Student: The target is the copper resistance protein CopZ from Longimonas: MATQPLTLLIDGMNCNHCVQAVTDALADLDGVDVGTVSIGEAQIHFDADDAAYDALFSAIDDAGFDLVSVEAR

The starting nanobody, numbered sequentially along its chain: QVQLVESGGGLVQAGGSLRLSCAASGLIFGVQAMGWFRQAPGKEREFVAAINSDGSTNYADSVKGRFTISRDNSKNTQYLQMNSLKPEDTAVYYCAAGDPRGLRAPSDALYWGQGTQVTVSS

Modelled complex:
Amino acid sequence: MATQPLTLLIDGMNCNHCVQAVTDALADLDGVDVGTVSIGEAQIHFDADDAAYDALFSAIDDAGFDLVSVEAR
Amino acid sequence: QVQLVESGGGLVQAGGSLRLSCAASGLIFGVQAMGWFRQAPGKEREFVAAINSDGSTNYADSVKGRFTISRDNSKNTQYLQMNSLKPEDTAVYYCAAGDPRGLRAPSDALYWGQGTQVTVSS
Repeated sequence: MATQPLTLLIDGMNCNHCVQAVTDALADLDGVDVGTVSIGEAQIHFDADDAAYDALFSAIDDAGFDLVSVEAR
Repeated sequence: QVQLVESGGGLVQAGGSLRLSCAASGLIFGVQAMGWFRQAPGKEREFVAAINSDGSTNYADSVKGRFTISRDNSKNTQYLQMNSLKPEDTAVYYCAAGDPRGLRAPSDALYWGQGTQVTVSS
């Protein structure tokens, strides 16, 4: 199955503690491989057959932040 | 890179219609809020219409009932159908994409197109 590299733009991240929170939230999702996470941004590989885009929004929201854009790499 | 490209602008007589298109690339289009803003000479850029990922829409009071925004996620394109056009609608129209929480003001947009001129003659 082909995966797609995506860049998530995330509002509300202010420290490295936030980076780990986002990393952990995304790592729990089926069909998502977490790459680099930094302040304001997470790079992932996304398999749309196994995951839904709304799961990305829910995971980031539940971690306490806002997913504001999803860019295709 | 994210790109938004407008088309469909032009000159039209008052009472006429135009349909604007905006094709997007570099985004997961279906999850973004999309919209249109316009700027007349000597004025600030103002909100015209927005369509959210769930299909819900918002319009400026000045265009409500005359303009219809829509999106086709299979073509990564949003549209603005402009009916009953007035000289006051003359402006550069800008495609915008942004924060899924909503597009209501220019500061809500993360990405902008280059703009397309709409001129409504009396």

Tutor: All structures and binding effects here are computed, not measured.

Student: What does Q32Y/D99F do?

Tutor: Predicted binding is greatly reduced. The binder's Gln32, in CDR1, hydrogen-bonds to target Ser69, while Asp99 in CDR3 grazes target Val68. Two aromatic rings may crowd that strand, but the candidate has no reliable placement to show it.

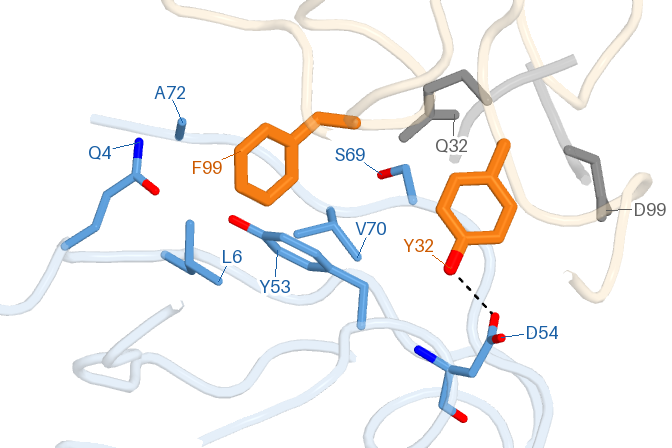
Q32Y/D99F near target Ser69 and Val70, with old side chains gray, new ones orange and target residues blue. Here and below, any dashes link polar atoms that lie close in one sampled model; some don't hold up in repeat predictions, and the text doesn't count them.

Student: And P100I/Y111K?

Tutor: It sharply reduces predicted binding. In CDR3, Pro100 rests on target Phe57 and Val68, and Tyr111 hydrogen-bonds to target Ser69 and Glu71. The new contacts are uncertain, though lysine's attraction to glutamate may be a poor trade for both rings.

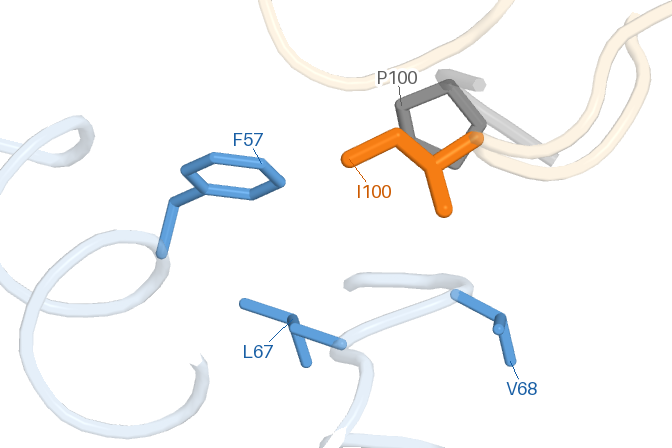
P100I with target Phe57, Leu67 and Val68.

Student: What about G26N/L27F in CDR1?

Tutor: Predicted binding falls steeply. The binder's Gly26 makes a backbone hydrogen bond with target Ala72, and Leu27 skims the same strand. Glycine permits unusual backbone angles, so replacing it might disturb that pairing.

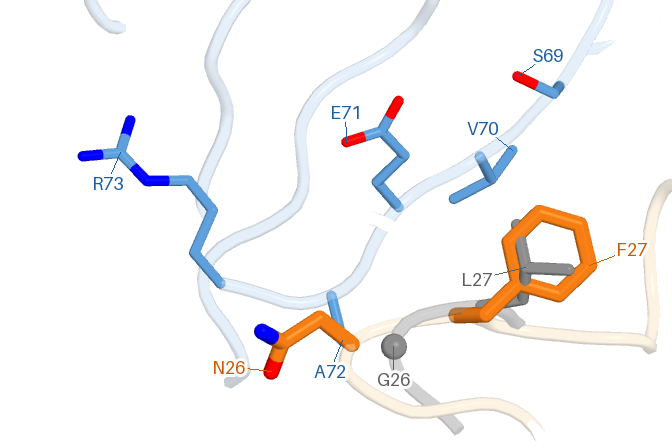
G26N/L27F along target Ser69 to Arg73.

Student: How does P100V/R101K fare?

Tutor: Predicted binding is much reduced. The binder's Arg101 forms salt bridges with target Asp11 and Asp66. Lysine keeps the charge but lacks arginine's broad hydrogen-bonding tip, and valine frees the backbone that proline constrains. Either could matter.

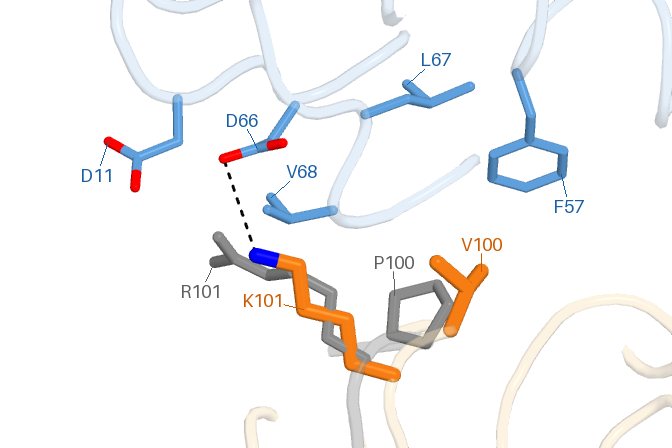
P100V/R101K with target Asp11, Phe57, Asp66 and Val68.

Student: What comes of I28M/V31I?

Tutor: Reduced predicted binding. In CDR1, Ile28 nestles against target Leu6, Tyr53 and Val70, and Val31 against target Tyr53, Phe57 and Val70. Both replacements stay hydrophobic, yet no dependable pose emerges, suggesting that this patch between helix and strand selects for shape too.

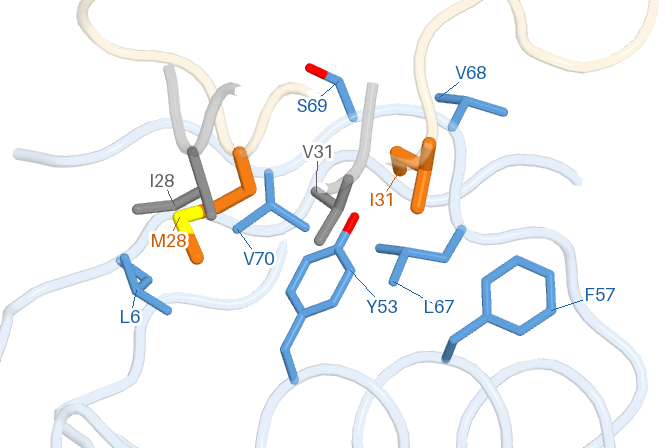
I28M/V31I with target Leu6, Tyr53, Phe57 and Val70.

Student: And V31T/Q32S/G98L?

Tutor: The reduction in predicted binding is large. Threonine brings a hydroxyl to the binder's nonpolar Val31 site, serine has less reach than Gln32, and leucine adds bulk where Gly98 brushes target Val68. These possible costs cannot be separated.

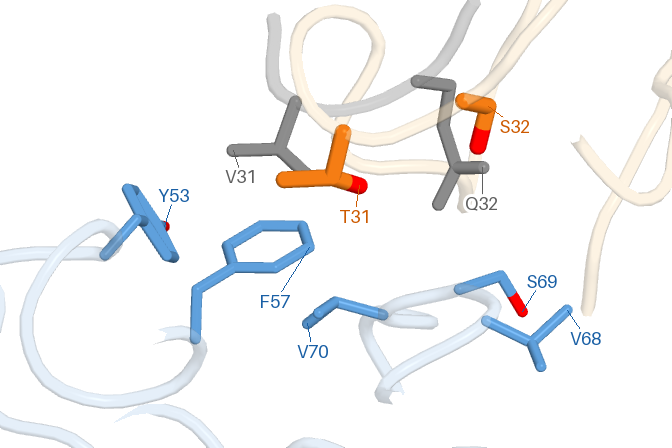
V31T/Q32S with target Tyr53, Phe57, Ser69 and Val70.

Student: What happens with P100V/A105G?

Tutor: Predicted binding is reduced. The binder's Ala105 has no lasting target contact, so suspicion falls on losing Pro100 against target Phe57 and Val68. Still, glycine could loosen CDR3, and the pose is unresolved.

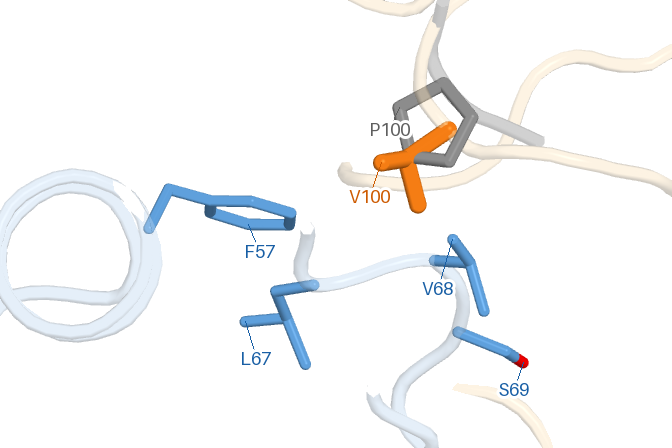
P100V with target Phe57 and Val68.

Student: How about I28T/V31A/Y111F?

Tutor: Predicted binding drops substantially. The binder's Ile28 and Val31 both shrink, probably leaving target Tyr53 and Val70 less covered. Phenylalanine also lacks the hydroxyl that Tyr111 offers target Ser69 and Glu71.

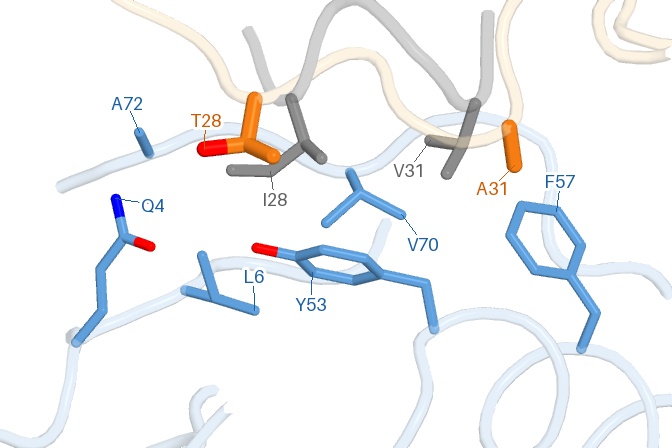
I28T/V31A, overlaid on the template's pose, with target Leu6, Tyr53, Phe57 and Val70.

Student: And G26R/I28V?

Tutor: This strongly reduces predicted binding. The binder's Gly26 and Ile28 pair through their backbones with target Ala72 and Val70. Arginine might distort that pairing and valine offers less packing surface, though the candidate's own placement is unclear.

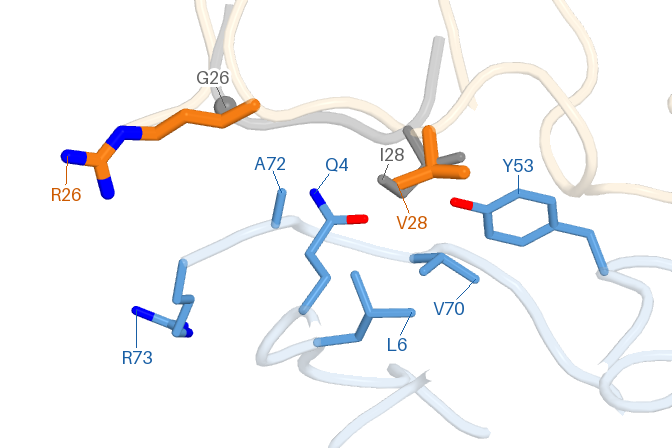
G26R/I28V with target Leu6, Val70, Ala72 and Arg73.

Student: What does L27S/L110F give?

Tutor: Far lower predicted binding. The binder's Leu110 leans on target Val68, where a rigid ring may fit poorly. Leu27 has little target contact but might support CDR1 in a way serine cannot.

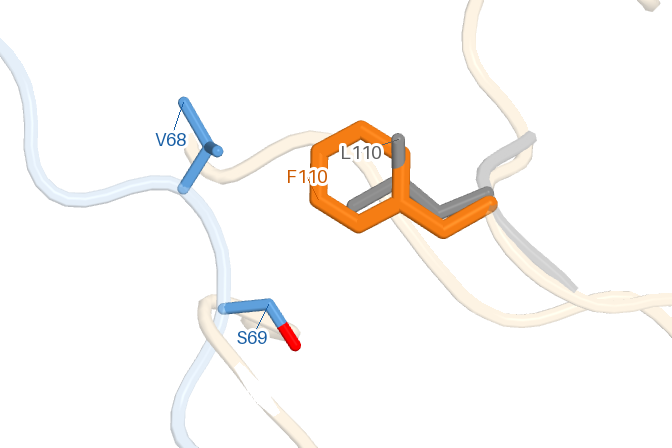
L110F, overlaid on the template's pose, with target Val68 and Ser69.

Student: And G30Y/Q32D/P106D?

Tutor: Predicted binding is heavily reduced. Neither Gly30 nor Pro106 of the binder holds a target contact. Aspartate is shorter than Gln32 and cannot donate its hydrogen bonds, and two added negative charges may suit this acidic target badly.

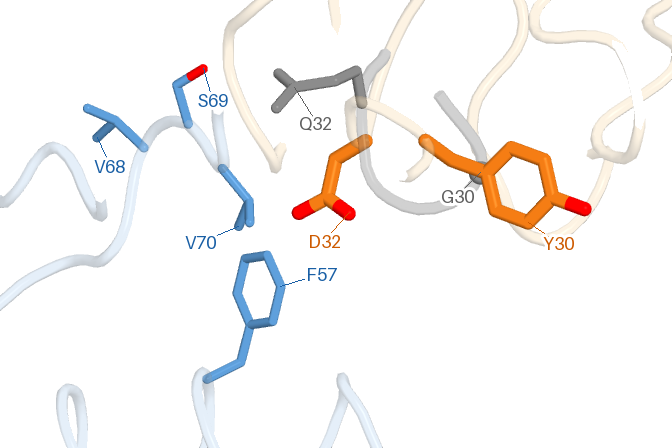
G30Y/Q32D, overlaid on the template's pose, with target Phe57, Ser69 and Val70.

Student: What about G30H/G102R/A105S?

Tutor: Predicted binding is greatly improved, and this becomes the template. The binder's His30 lies against target Tyr53, a contact glycine lacked, and Tyr111 gains packing on target Ser69. Arg102 and Ser105, like their predecessors, make no steady contact. Histidine's ring is a plausible contributor, but the earlier tyrosine candidate shows that a ring there guarantees nothing, and the CDR3 replacements could act indirectly.

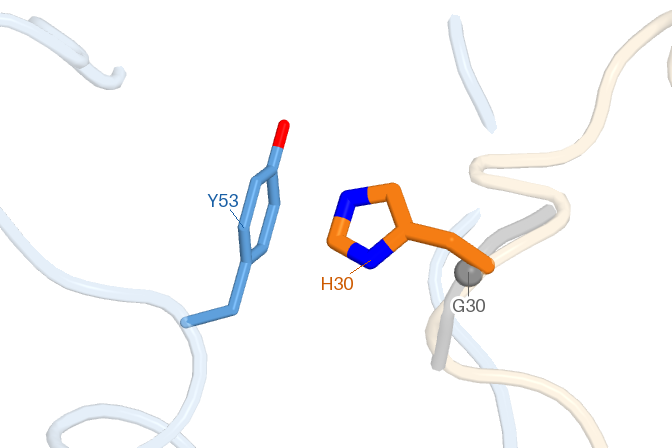
G30H with target Tyr53.

Student: How does V31G/Q32V/P100L compare with that template?

Tutor: Its predicted binding is much lower. Glycine removes the binder's Val31 side chain, and leucine replaces Pro100, both beside target Phe57. Valine also cannot supply Gln32's hydrogen bonds, which in this template reach target Ser69 and the Val70 backbone.

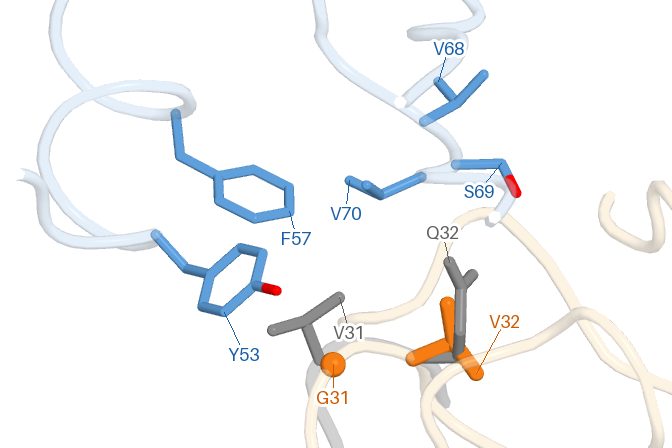
V31G/Q32V, overlaid on the template's pose, with target Tyr53, Phe57, Ser69 and Val70.

Student: And L27M/V31I/D99V?

Tutor: A large reduction in predicted binding follows. The binder's Leu27 and Asp99 only skirt the target, while Val31 sits among target Tyr53, Phe57 and Val70. Isoleucine may overfill that space, but it again arrives with other replacements.

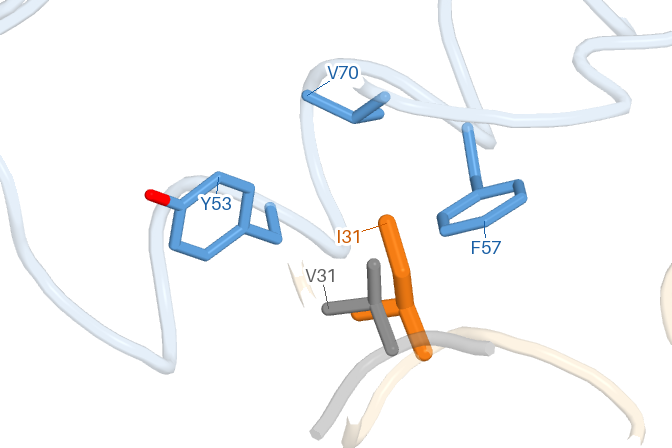
V31I with target Tyr53, Phe57 and Val70.

Student: What does Q32H/D99S do?

Tutor: It improves predicted binding and becomes the template. The binder's His32 keeps the hydrogen bonds to target Ser69 and the Val70 backbone, and adds packing on Val70. Ser99 now settles against target Val68, though Pro100 loses that contact. A compact polar ring and a small uncharged neighbour seem to suit the strand, but their shares are unknown.

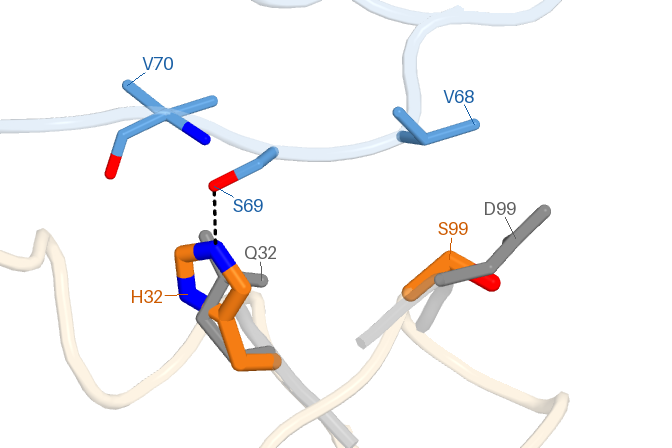
Q32H/D99S with target Val68, Ser69 and Val70.

Student: And L27I/V31A/G98S?

Tutor: Predicted binding is sharply reduced. Alanine probably leaves a gap where the binder's Val31 meets target Tyr53, Phe57 and Val70. Leu27 and Gly98 hardly reach the target, though replacing them could reshape their loops.

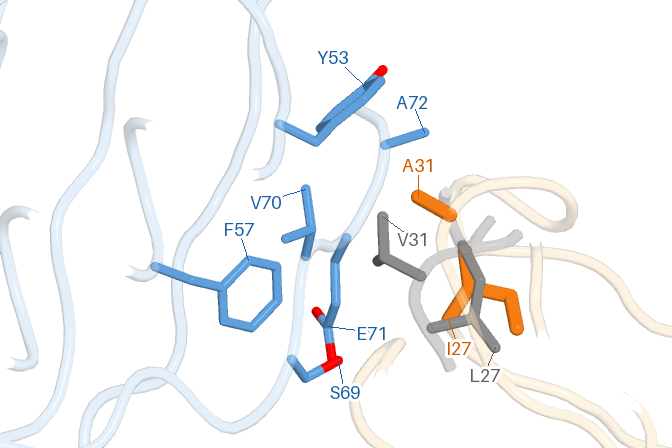
L27I/V31A with target Tyr53, Phe57 and Val70.

Student: What about H32L/R104Y?

Tutor: This markedly reduces predicted binding. Leucine cannot make the binder's His32 hydrogen bonds to target Ser69 and Val70, a likely cost. Arg104 has no stable target contact, but losing its charge might also count.

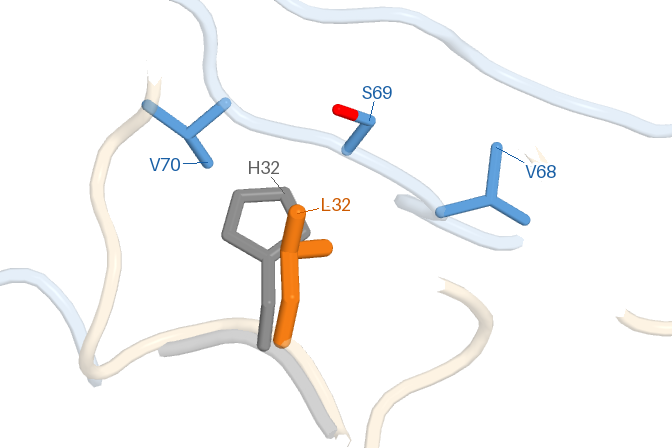
H32L, overlaid on the template's pose, with target Val68, Ser69 and Val70.

Student: And L27Q/G98R?

Tutor: Predicted binding is far weaker, with no trustworthy pose. The binder's Leu27 and Gly98 touch the target only lightly, so the contacts do not explain this.

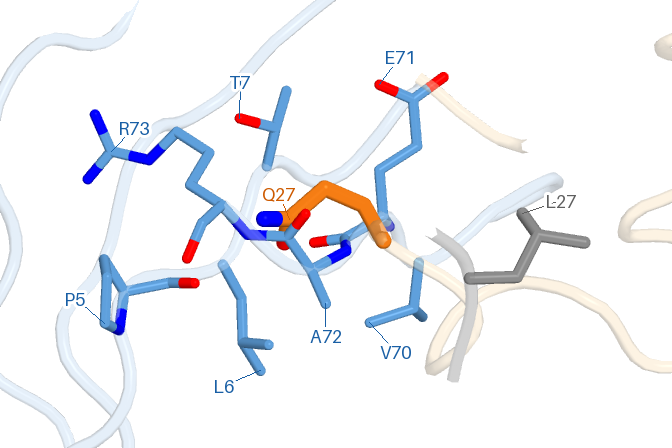
L27Q, overlaid on the template's pose, with target Val70, Glu71 and Ala72.

Student: Which design is best overall?

Tutor: The template carrying G30H/Q32H/D99S/G102R/A105S, with a confidently modelled interface and predicted binding greatly improved over the start: QVQLVESGGGLVQAGGSLRLSCAASGLIFHVHAMGWFRQAPGKEREFVAAINSDGSTNYADSVKGRFTISRDNSKNTQYLQMNSLKPEDTAVYYCAAGSPRRLRSPSDALYWGQGTQVTVSS

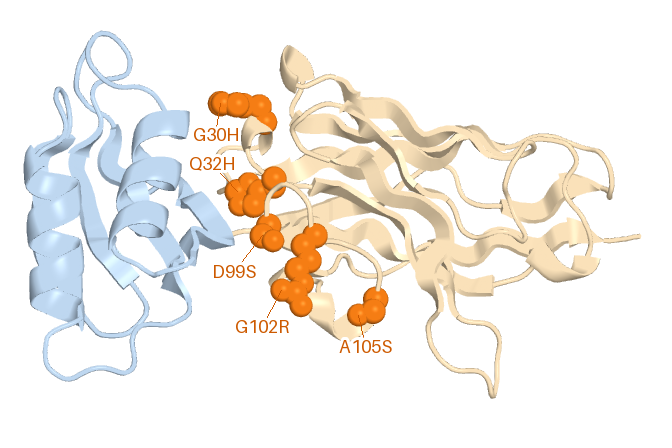
The final complex, target pale blue and binder pale orange, with side chains that differ from the start as orange spheres.

Student: What does this target want from a binder?

Tutor: The predictions favor covering its strand from Val68 to Ala72 and the hydrophobic patch beside it. In the binder's CDR1, that means Gly26 and Ile28 for backbone pairing, Ile28 and Val31 for closely fitted nonpolar packing, His30 against target Tyr53, and a hydrogen-bonding side chain of suitable reach at 32, preferably histidine.

In CDR3, they favor small, neutral Ser99 and aliphatic Leu110 on target Val68, Pro100 on target Phe57, and Tyr111 bonding to target Ser69 and Glu71. Framework Val2 also touches that glutamate. Arg101's starting salt bridges are absent from the final interface, so they may be dispensable.

The predictions disfavor resizing the binder's Ile28 or Val31, putting a nonpolar residue at 32 or 99, and replacing Gly26, Pro100, Tyr111 or even the lightly engaged Leu27 and Gly98. Every candidate combines replacements, so these preferences remain inferences.